Biochemist: The target is CrdA, a putative copper resistance determinant from Helicobacter: MKKIFLILLFCAGLFAQGGKVGDMNIDFHPKKPFSSGDNEVVISLQKDGKFVSAAKIKIRVVMPPMPGMPKMDFRAEAKEQGDGYVAKLNFPHGGTWQLRFSIEVDGKVYNYKSSIDF

The starting nanobody, numbered sequentially along its chain, is: EVQLVESGGGVVQPGGSLRLSCAASGFTISDYSMYWYRQAAGIERELIAAIEPDGKTSYVDSVKGRFTISRDNSENTMYLQMNSLRAEDTGLYYCATGMDRPDGSQKFYWGQGTLVTVSS

Computed backbone of the complex, before any changes:
Amino acid sequence: MKKIFLILLFCAGLFAQGGKVGDMNIDFHPKKPFSSGDNEVVISLQKDGKFVSAAKIKIRVVMPPMPGMPKMDFRAEAKEQGDGYVAKLNFPHGGTWQLRFSIEVDGKVYNYKSSIDF
Amino acid sequence: EVQLVESGGGVVQPGGSLRLSCAASGFTISDYSMYWYRQAAGIERELIAAIEPDGKTSYVDSVKGRFTISRDNSENTMYLQMNSLRAEDTGLYYCATGMDRPDGSQKFYWGQGTLVTVSS
């Protein structure tokens, strides 16, 4: 699909962040650019290119402590939706936030950490 | 239903003191980190103080030594004692908390705010 291909080529670097967790790949992106207030985050979890269903995905939203700044730490859980997962996250303000994913599949827990700025 | 209601704002002279209250309902205040924010005209809300479930407190440098966050778990109420007030402390003060909801979503809750005016 030409439109999808062009979007991927021109919008690279703004949207998807991801990595490996065990033998799986996790990727995430917001439905709209991150902003203060309510955000929906789409999460893809795949093994060998195939959707991994029934994962328990918990997210900690962290602004780590720094000198002269209070620590912030919030929790959320993603819901399976179609061939992926969706989490609803509320950011009280912009800044650098760390997202810490805890992914439980077949009784085993994997961790993935990424940062966002907005 | 989670609700936060601030009170105690008013007009005070520089060097004066005020005590703000944040009455919470729908949850137990000591189970969550609680926050004070302030918003001056033309400026985004800024986080100024926090209290953690274990009672640990933290402050931004601009209020450290002048403001004290505390709570009364039996009244489910958080406080901000503001001393040595300055003109730059003028603004709308909000209490806030973040928590996970039963549906798994994370939400940040705000009160309506209480106005503090420091003027001579």

Structural biologist: All the structures and binding changes here are computed predictions, not measurements.

Biochemist: What does Tyr35Pro do in the binder's CDR1?

Structural biologist: It gives a poorer predicted binder than the starting design. Tyr35 rests against the target's Met72 and Phe74, whereas the mutant cannot be placed reliably. Proline may both remove nonpolar contact and disturb the local backbone.

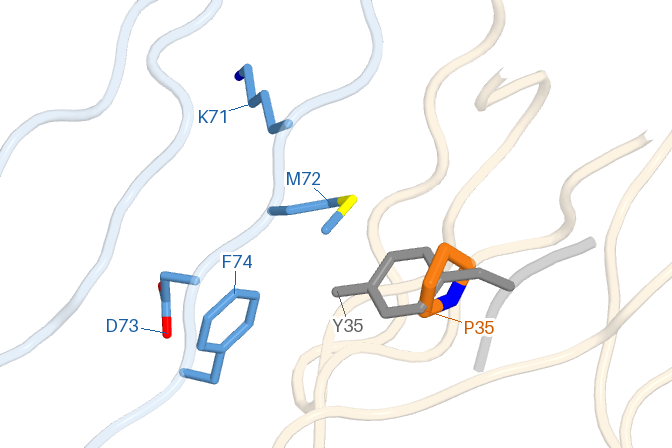
Tyr35Pro, with the old side chain gray, the new one orange, and target Lys71, Met72, Asp73 and Phe74 blue. The close-ups each come from a single predicted structure, whose polar contacts are dashed; the description keeps to bonds found in a majority of the models.

Biochemist: And Tyr35Asn at the same position?

Structural biologist: That is computed to be highly unfavorable, again with no dependable binding mode. I infer that a small polar amide is a poor neighbor for the target's greasy Met72 and Phe74.

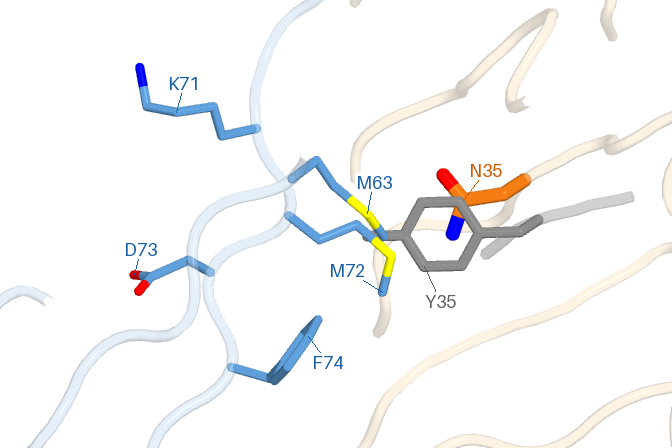
Tyr35Asn near target Met63, Met72 and Phe74.

Biochemist: What about Gly104Lys in CDR3?

Structural biologist: It is expected to reduce affinity. Gly104 makes a main-chain hydrogen bond with the backbone of target Glu77, and with lysine the docking becomes uncertain. The loop may need glycine's flexibility, or a positive charge may be unwelcome near target Lys79.

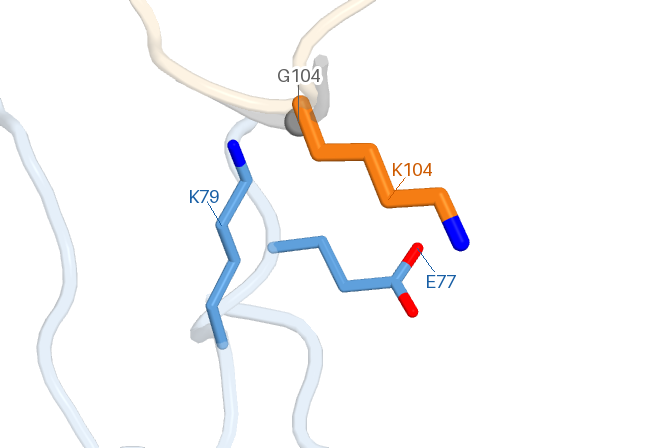
Gly104Lys beside target Glu77 and Lys79.

Biochemist: How does Ser105Phe + Phe108Met fare?

Structural biologist: The modelled interaction gets weaker. In the starting design, Ser105 touches target Lys88, and Phe108 sits among target Met72, Phe74, Asn90 and Pro92. The mutant has no trustworthy placement. Either added bulk at 105 or the lost ring at 108 could be responsible.

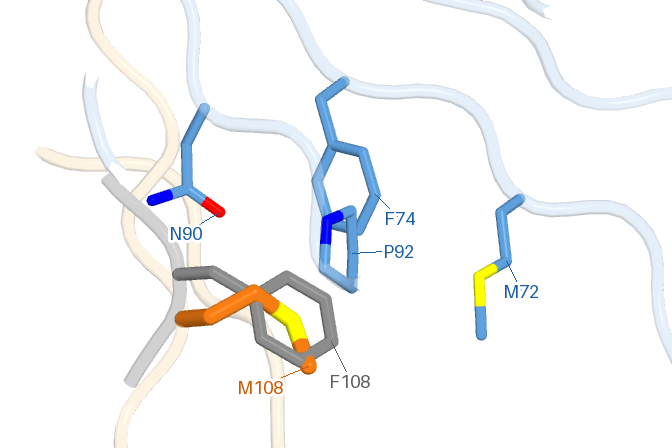
Phe108Met among target Met72, Phe74, Asn90 and Pro92.

Biochemist: And Tyr35Ile + Phe108Gly?

Structural biologist: This mutant is a far poorer predicted binder, with no well-defined complex. Both original rings contact target Met72 and Phe74, so replacing them together probably uncovers that hydrophobic patch. The pair doesn't tell us how much each mutation costs.

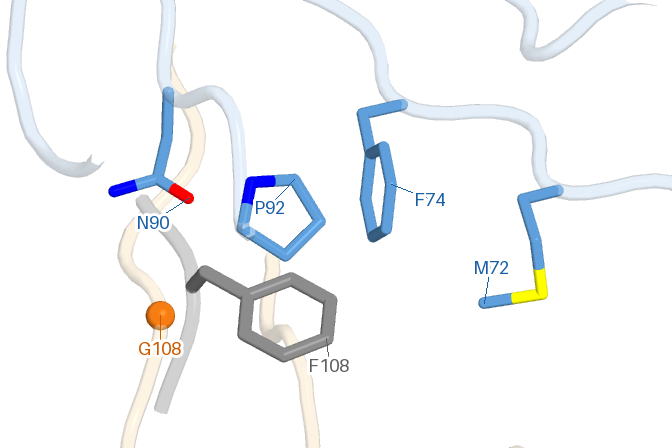
Phe108Gly with target Met72, Phe74, Asn90 and Pro92.

Biochemist: What happens with Pro102Asp in CDR3?

Structural biologist: Predicted binding is about unchanged, so the starting design remains the incumbent. Neither residue keeps up a contact with the target. Elsewhere, binder Asp100 gains a hydrogen bond to the backbone of target Arg75, while the losses include the salt bridge from binder Glu52 to target Lys71. These shifts may offset each other.

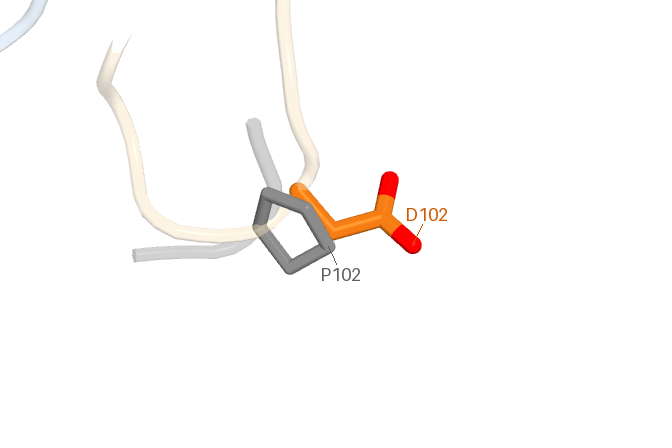
Pro102Asp, with no target residue close enough to draw.

Biochemist: How about Ala50Asp in CDR2?

Structural biologist: It is computed to be unfavorable. Ala50 only grazes target Pro70, and the mutant's position on the target is unresolved. A carboxylate there would plausibly have to shed water beside a nonpolar ring that offers nothing in return.

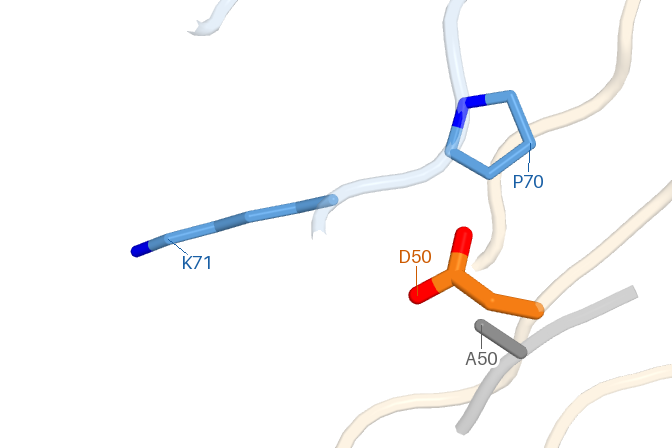
Ala50Asp near target Pro70 and Lys71.

Biochemist: Staying in CDR2, what does Ser58His do?

Structural biologist: It is expected to enhance affinity, and this mutant becomes the incumbent. Like serine, histidine lies against target Pro70. Nearby, binder Tyr59 gains a backbone hydrogen bond with target Gly68, and binder Leu47 trades target Pro70 and Met72 for Met69. The larger side chain may seat this target loop better.

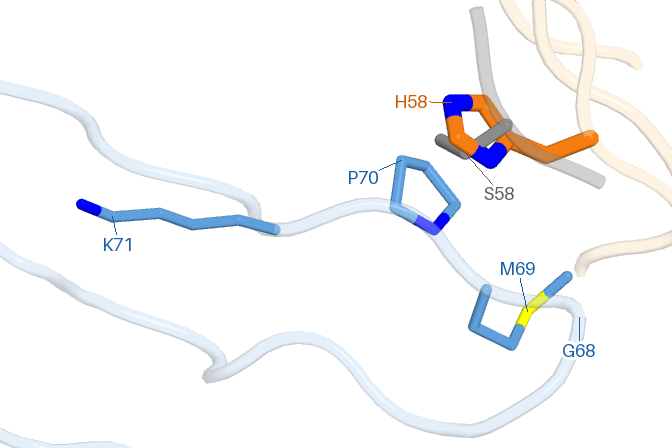
Ser58His beside target Gly68, Met69, Pro70 and Lys71.

Biochemist: On that background, what about Gly98Ile in CDR3?

Structural biologist: The modelled interaction gets much stronger, so Ile98 is carried forward with His58. Direct contacts don't explain it: glycine just brushes target Phe74, and isoleucine has no lasting partner on the target.

In the binder's framework, Glu44 now meets target His93 and hydrogen-bonds to the Gly94 backbone, while Leu47 reaches target Met66. Binder Tyr37 and Tyr59 lose their hydrogen bonds to the target. Isoleucine may stiffen the base of CDR3 and so adjust the wider fit.

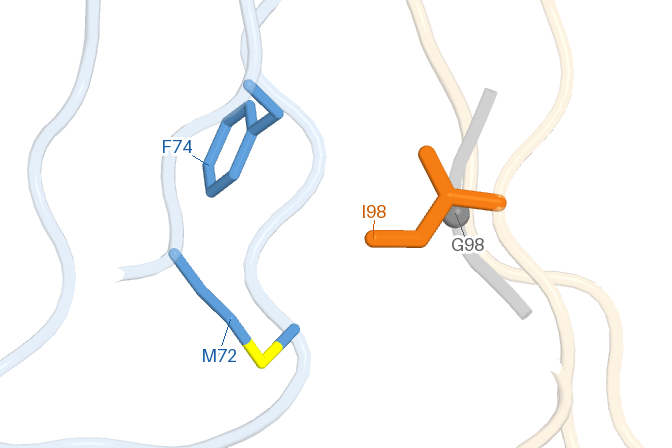
Gly98Ile with target Met72 and Phe74.

Biochemist: What does Ser105Asn do to this incumbent?

Structural biologist: It makes a poorer predicted binder. Asparagine keeps serine's contact with target Ala76 and adds a hydrogen bond to the Glu77 backbone. However, target Lys88 loses its salt bridge to binder Asp103 and gains contact with the positively charged binder Arg101. That less comfortable arrangement of charges may outweigh the new bond.

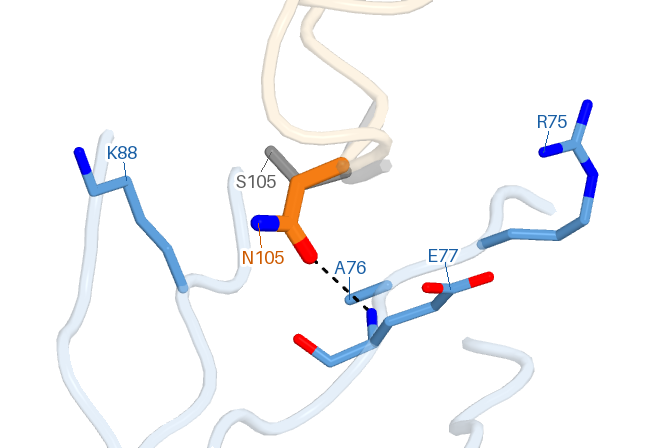
Ser105Asn near target Arg75, Ala76, Glu77 and Lys88.

Biochemist: And Tyr35Ile + Pro53Thr, in CDR1 and CDR2?

Structural biologist: The pair is computed to be favorable, and both mutations join the incumbent. Position 35 gives up its contact with target Met72, and position 53 has no persistent target contact before or after. The contacts leave the gain unexplained, and neither mutation can take the credit alone. Evidently the tyrosine ring is dispensable in this background, perhaps provided that its replacement is nonpolar and suits the backbone.

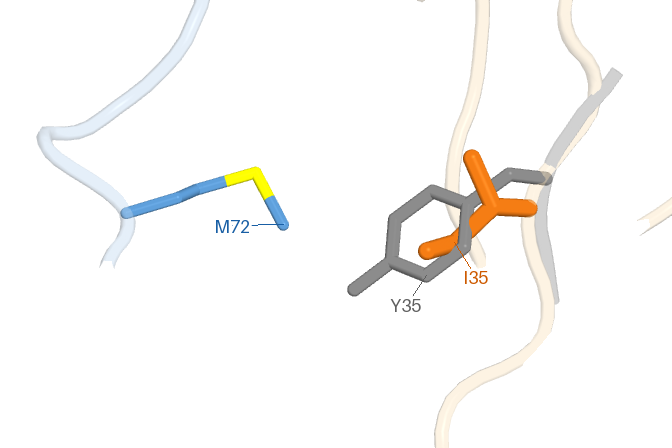
Tyr35Ile with target Met72.

Biochemist: Back in CDR3, how does Arg101Tyr fare?

Structural biologist: It is expected to reduce affinity sharply. Arg101 forms a salt bridge with target Asp38 and lies along target Lys88, despite their like charges. With tyrosine, no reliable complex emerges. A neutral ring cannot replace the ion pair, which suggests that the attraction to Asp38 is worth more than the repulsion costs.

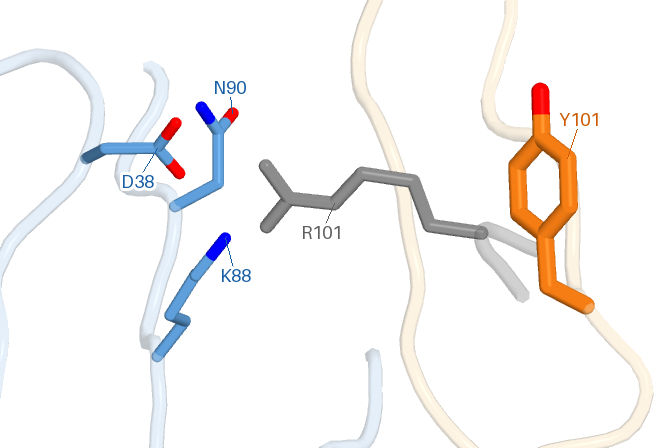
Arg101Tyr laid onto the earlier design's pose, with target Asp38, Lys88 and Asn90.

Biochemist: What about Asp103Glu?

Structural biologist: The modelled interaction is essentially as strong as before, and the incumbent keeps aspartate. Asp103 has a backbone hydrogen bond to target Lys79 and a salt bridge with target Lys88. The longer glutamate only skims those lysines and Glu77, so its charge may be enough without the exact geometry.

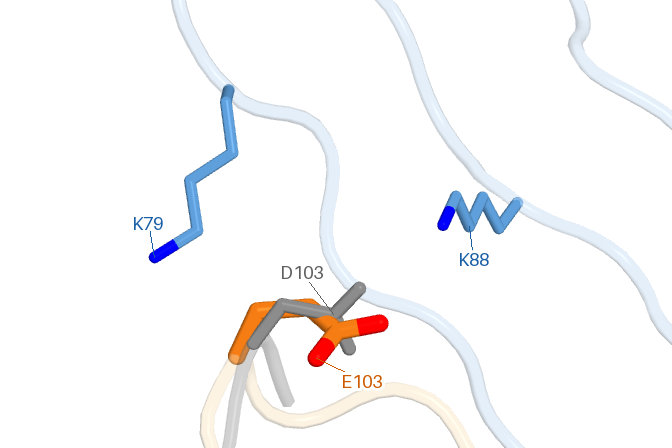
Asp103Glu near target Lys79 and Lys88.

Biochemist: And Asp103Ala?

Structural biologist: That mutant is a much poorer predicted binder, and its orientation is uncertain. Alanine could in principle keep the backbone hydrogen bond, but it offers the target's lysines no negative charge, which is the likely problem.

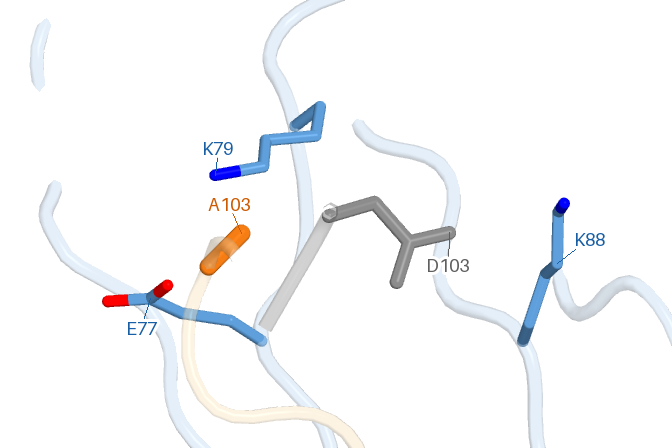
Asp103Ala laid onto the earlier design's pose, with target Glu77, Lys79 and Lys88.

Biochemist: What does His58Trp do in CDR2?

Structural biologist: The modelled interaction gets far weaker. Histidine nestles against target Met69 and Pro70, whereas tryptophan meets Gly68 and Met69, and the binder shifts. Its framework gains contacts with target His93 and Ser36, but binder Leu47 loses target Met66 and Met72, and binder Val60 loses target Met69. The indole seems too large to preserve the fit against these methionines.

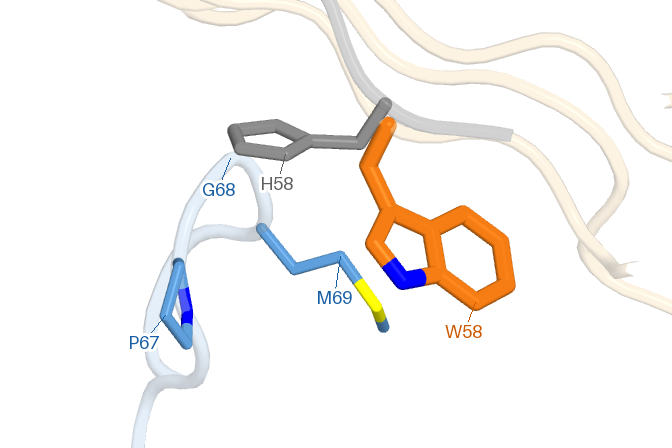
His58Trp with target Pro67, Gly68 and Met69, the old binder laid onto the new pose.

Biochemist: How does Asp103Gln compare with the incumbent?

Structural biologist: It is computed to be very unfavorable, and no convincing binding mode appears. Glutamine is close to glutamate in size and can hydrogen-bond, but it is neutral. Taken with the alanine and glutamate mutants, this points to negative charge as what matters near target Lys79 and Lys88.

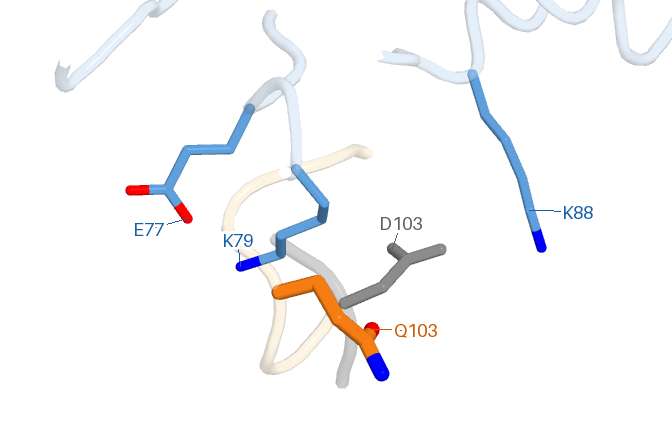
Asp103Gln laid onto the earlier design's pose, with target Glu77, Lys79 and Lys88.

Biochemist: And Lys107Asp, also in CDR3?

Structural biologist: It is expected to reduce affinity greatly. Lys107 leans on target Asn90, while aspartate forms a salt bridge with target Arg75 in a different binding arrangement. The new ion pair apparently cannot make up for abandoning the earlier fit.

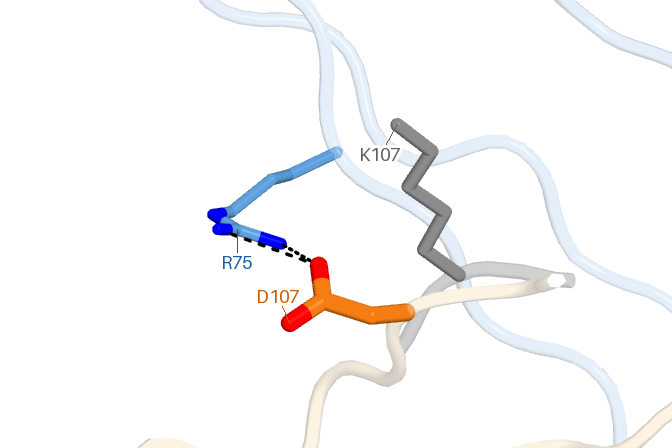
Lys107Asp with target Arg75, the old binder laid onto the new pose.

Biochemist: Which design comes out best overall?

Structural biologist: The one carrying Tyr35Ile + Pro53Thr + Ser58His + Gly98Ile. It is a far better predicted binder than the start, and its interface is modelled with confidence. Its sequence is: EVQLVESGGGVVQPGGSLRLSCAASGFTISDYSMIWYRQAAGIERELIAAIETDGKTHYVDSVKGRFTISRDNSENTMYLQMNSLRAEDTGLYYCATIMDRPDGSQKFYWGQGTLVTVSS

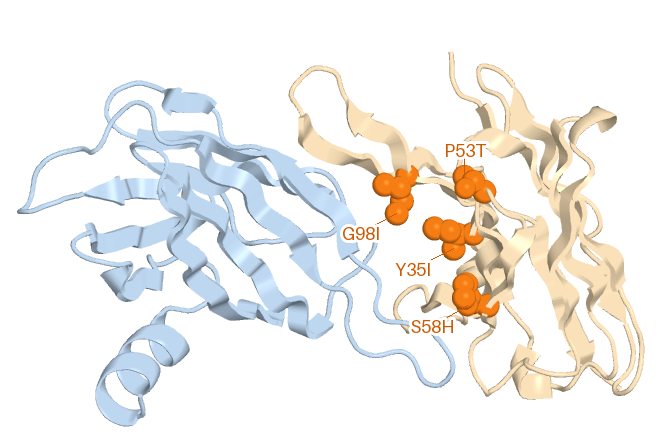
The whole final complex, with the target pale blue, the binder pale orange, and the side chains that differ from the start as orange spheres.

Biochemist: So what does this target want from a binder?

Structural biologist: The predictions favor a CDR3 whose charges complement the target's: binder Asp100 with target Arg75, binder Arg101 with target Asp38, and an acidic residue at binder position 103 near target Lys79 and Lys88. Binder Gln106 adds backbone pairing with the target strand at Arg75, and binder Lys107 rests on target Asn90.

They also favor nonpolar cover. Binder Phe108 fits against target Met63, Phe74 and Pro92, with binder Trp110 also on Pro92. The target's methionine-rich loop takes the binder's Leu47, Val60 and a medium-sized ring at 58, while framework Glu44 engages target His93 and Gly94. Isoleucine at 98, and Ile35 together with Thr53, are favored without steady target contacts, so positions that may shape the binder deserve attention too.

In the binder, the predictions argue against neutralizing 101 or 103, reversing the charge at 107, and replacing Phe108, although that residue changes only in double mutants. They also disfavor proline or asparagine at 35, aspartate at 50, tryptophan at 58, lysine at 104 and asparagine at 105. An added hydrogen bond or salt bridge need not improve predicted binding when the surrounding contacts rearrange with it.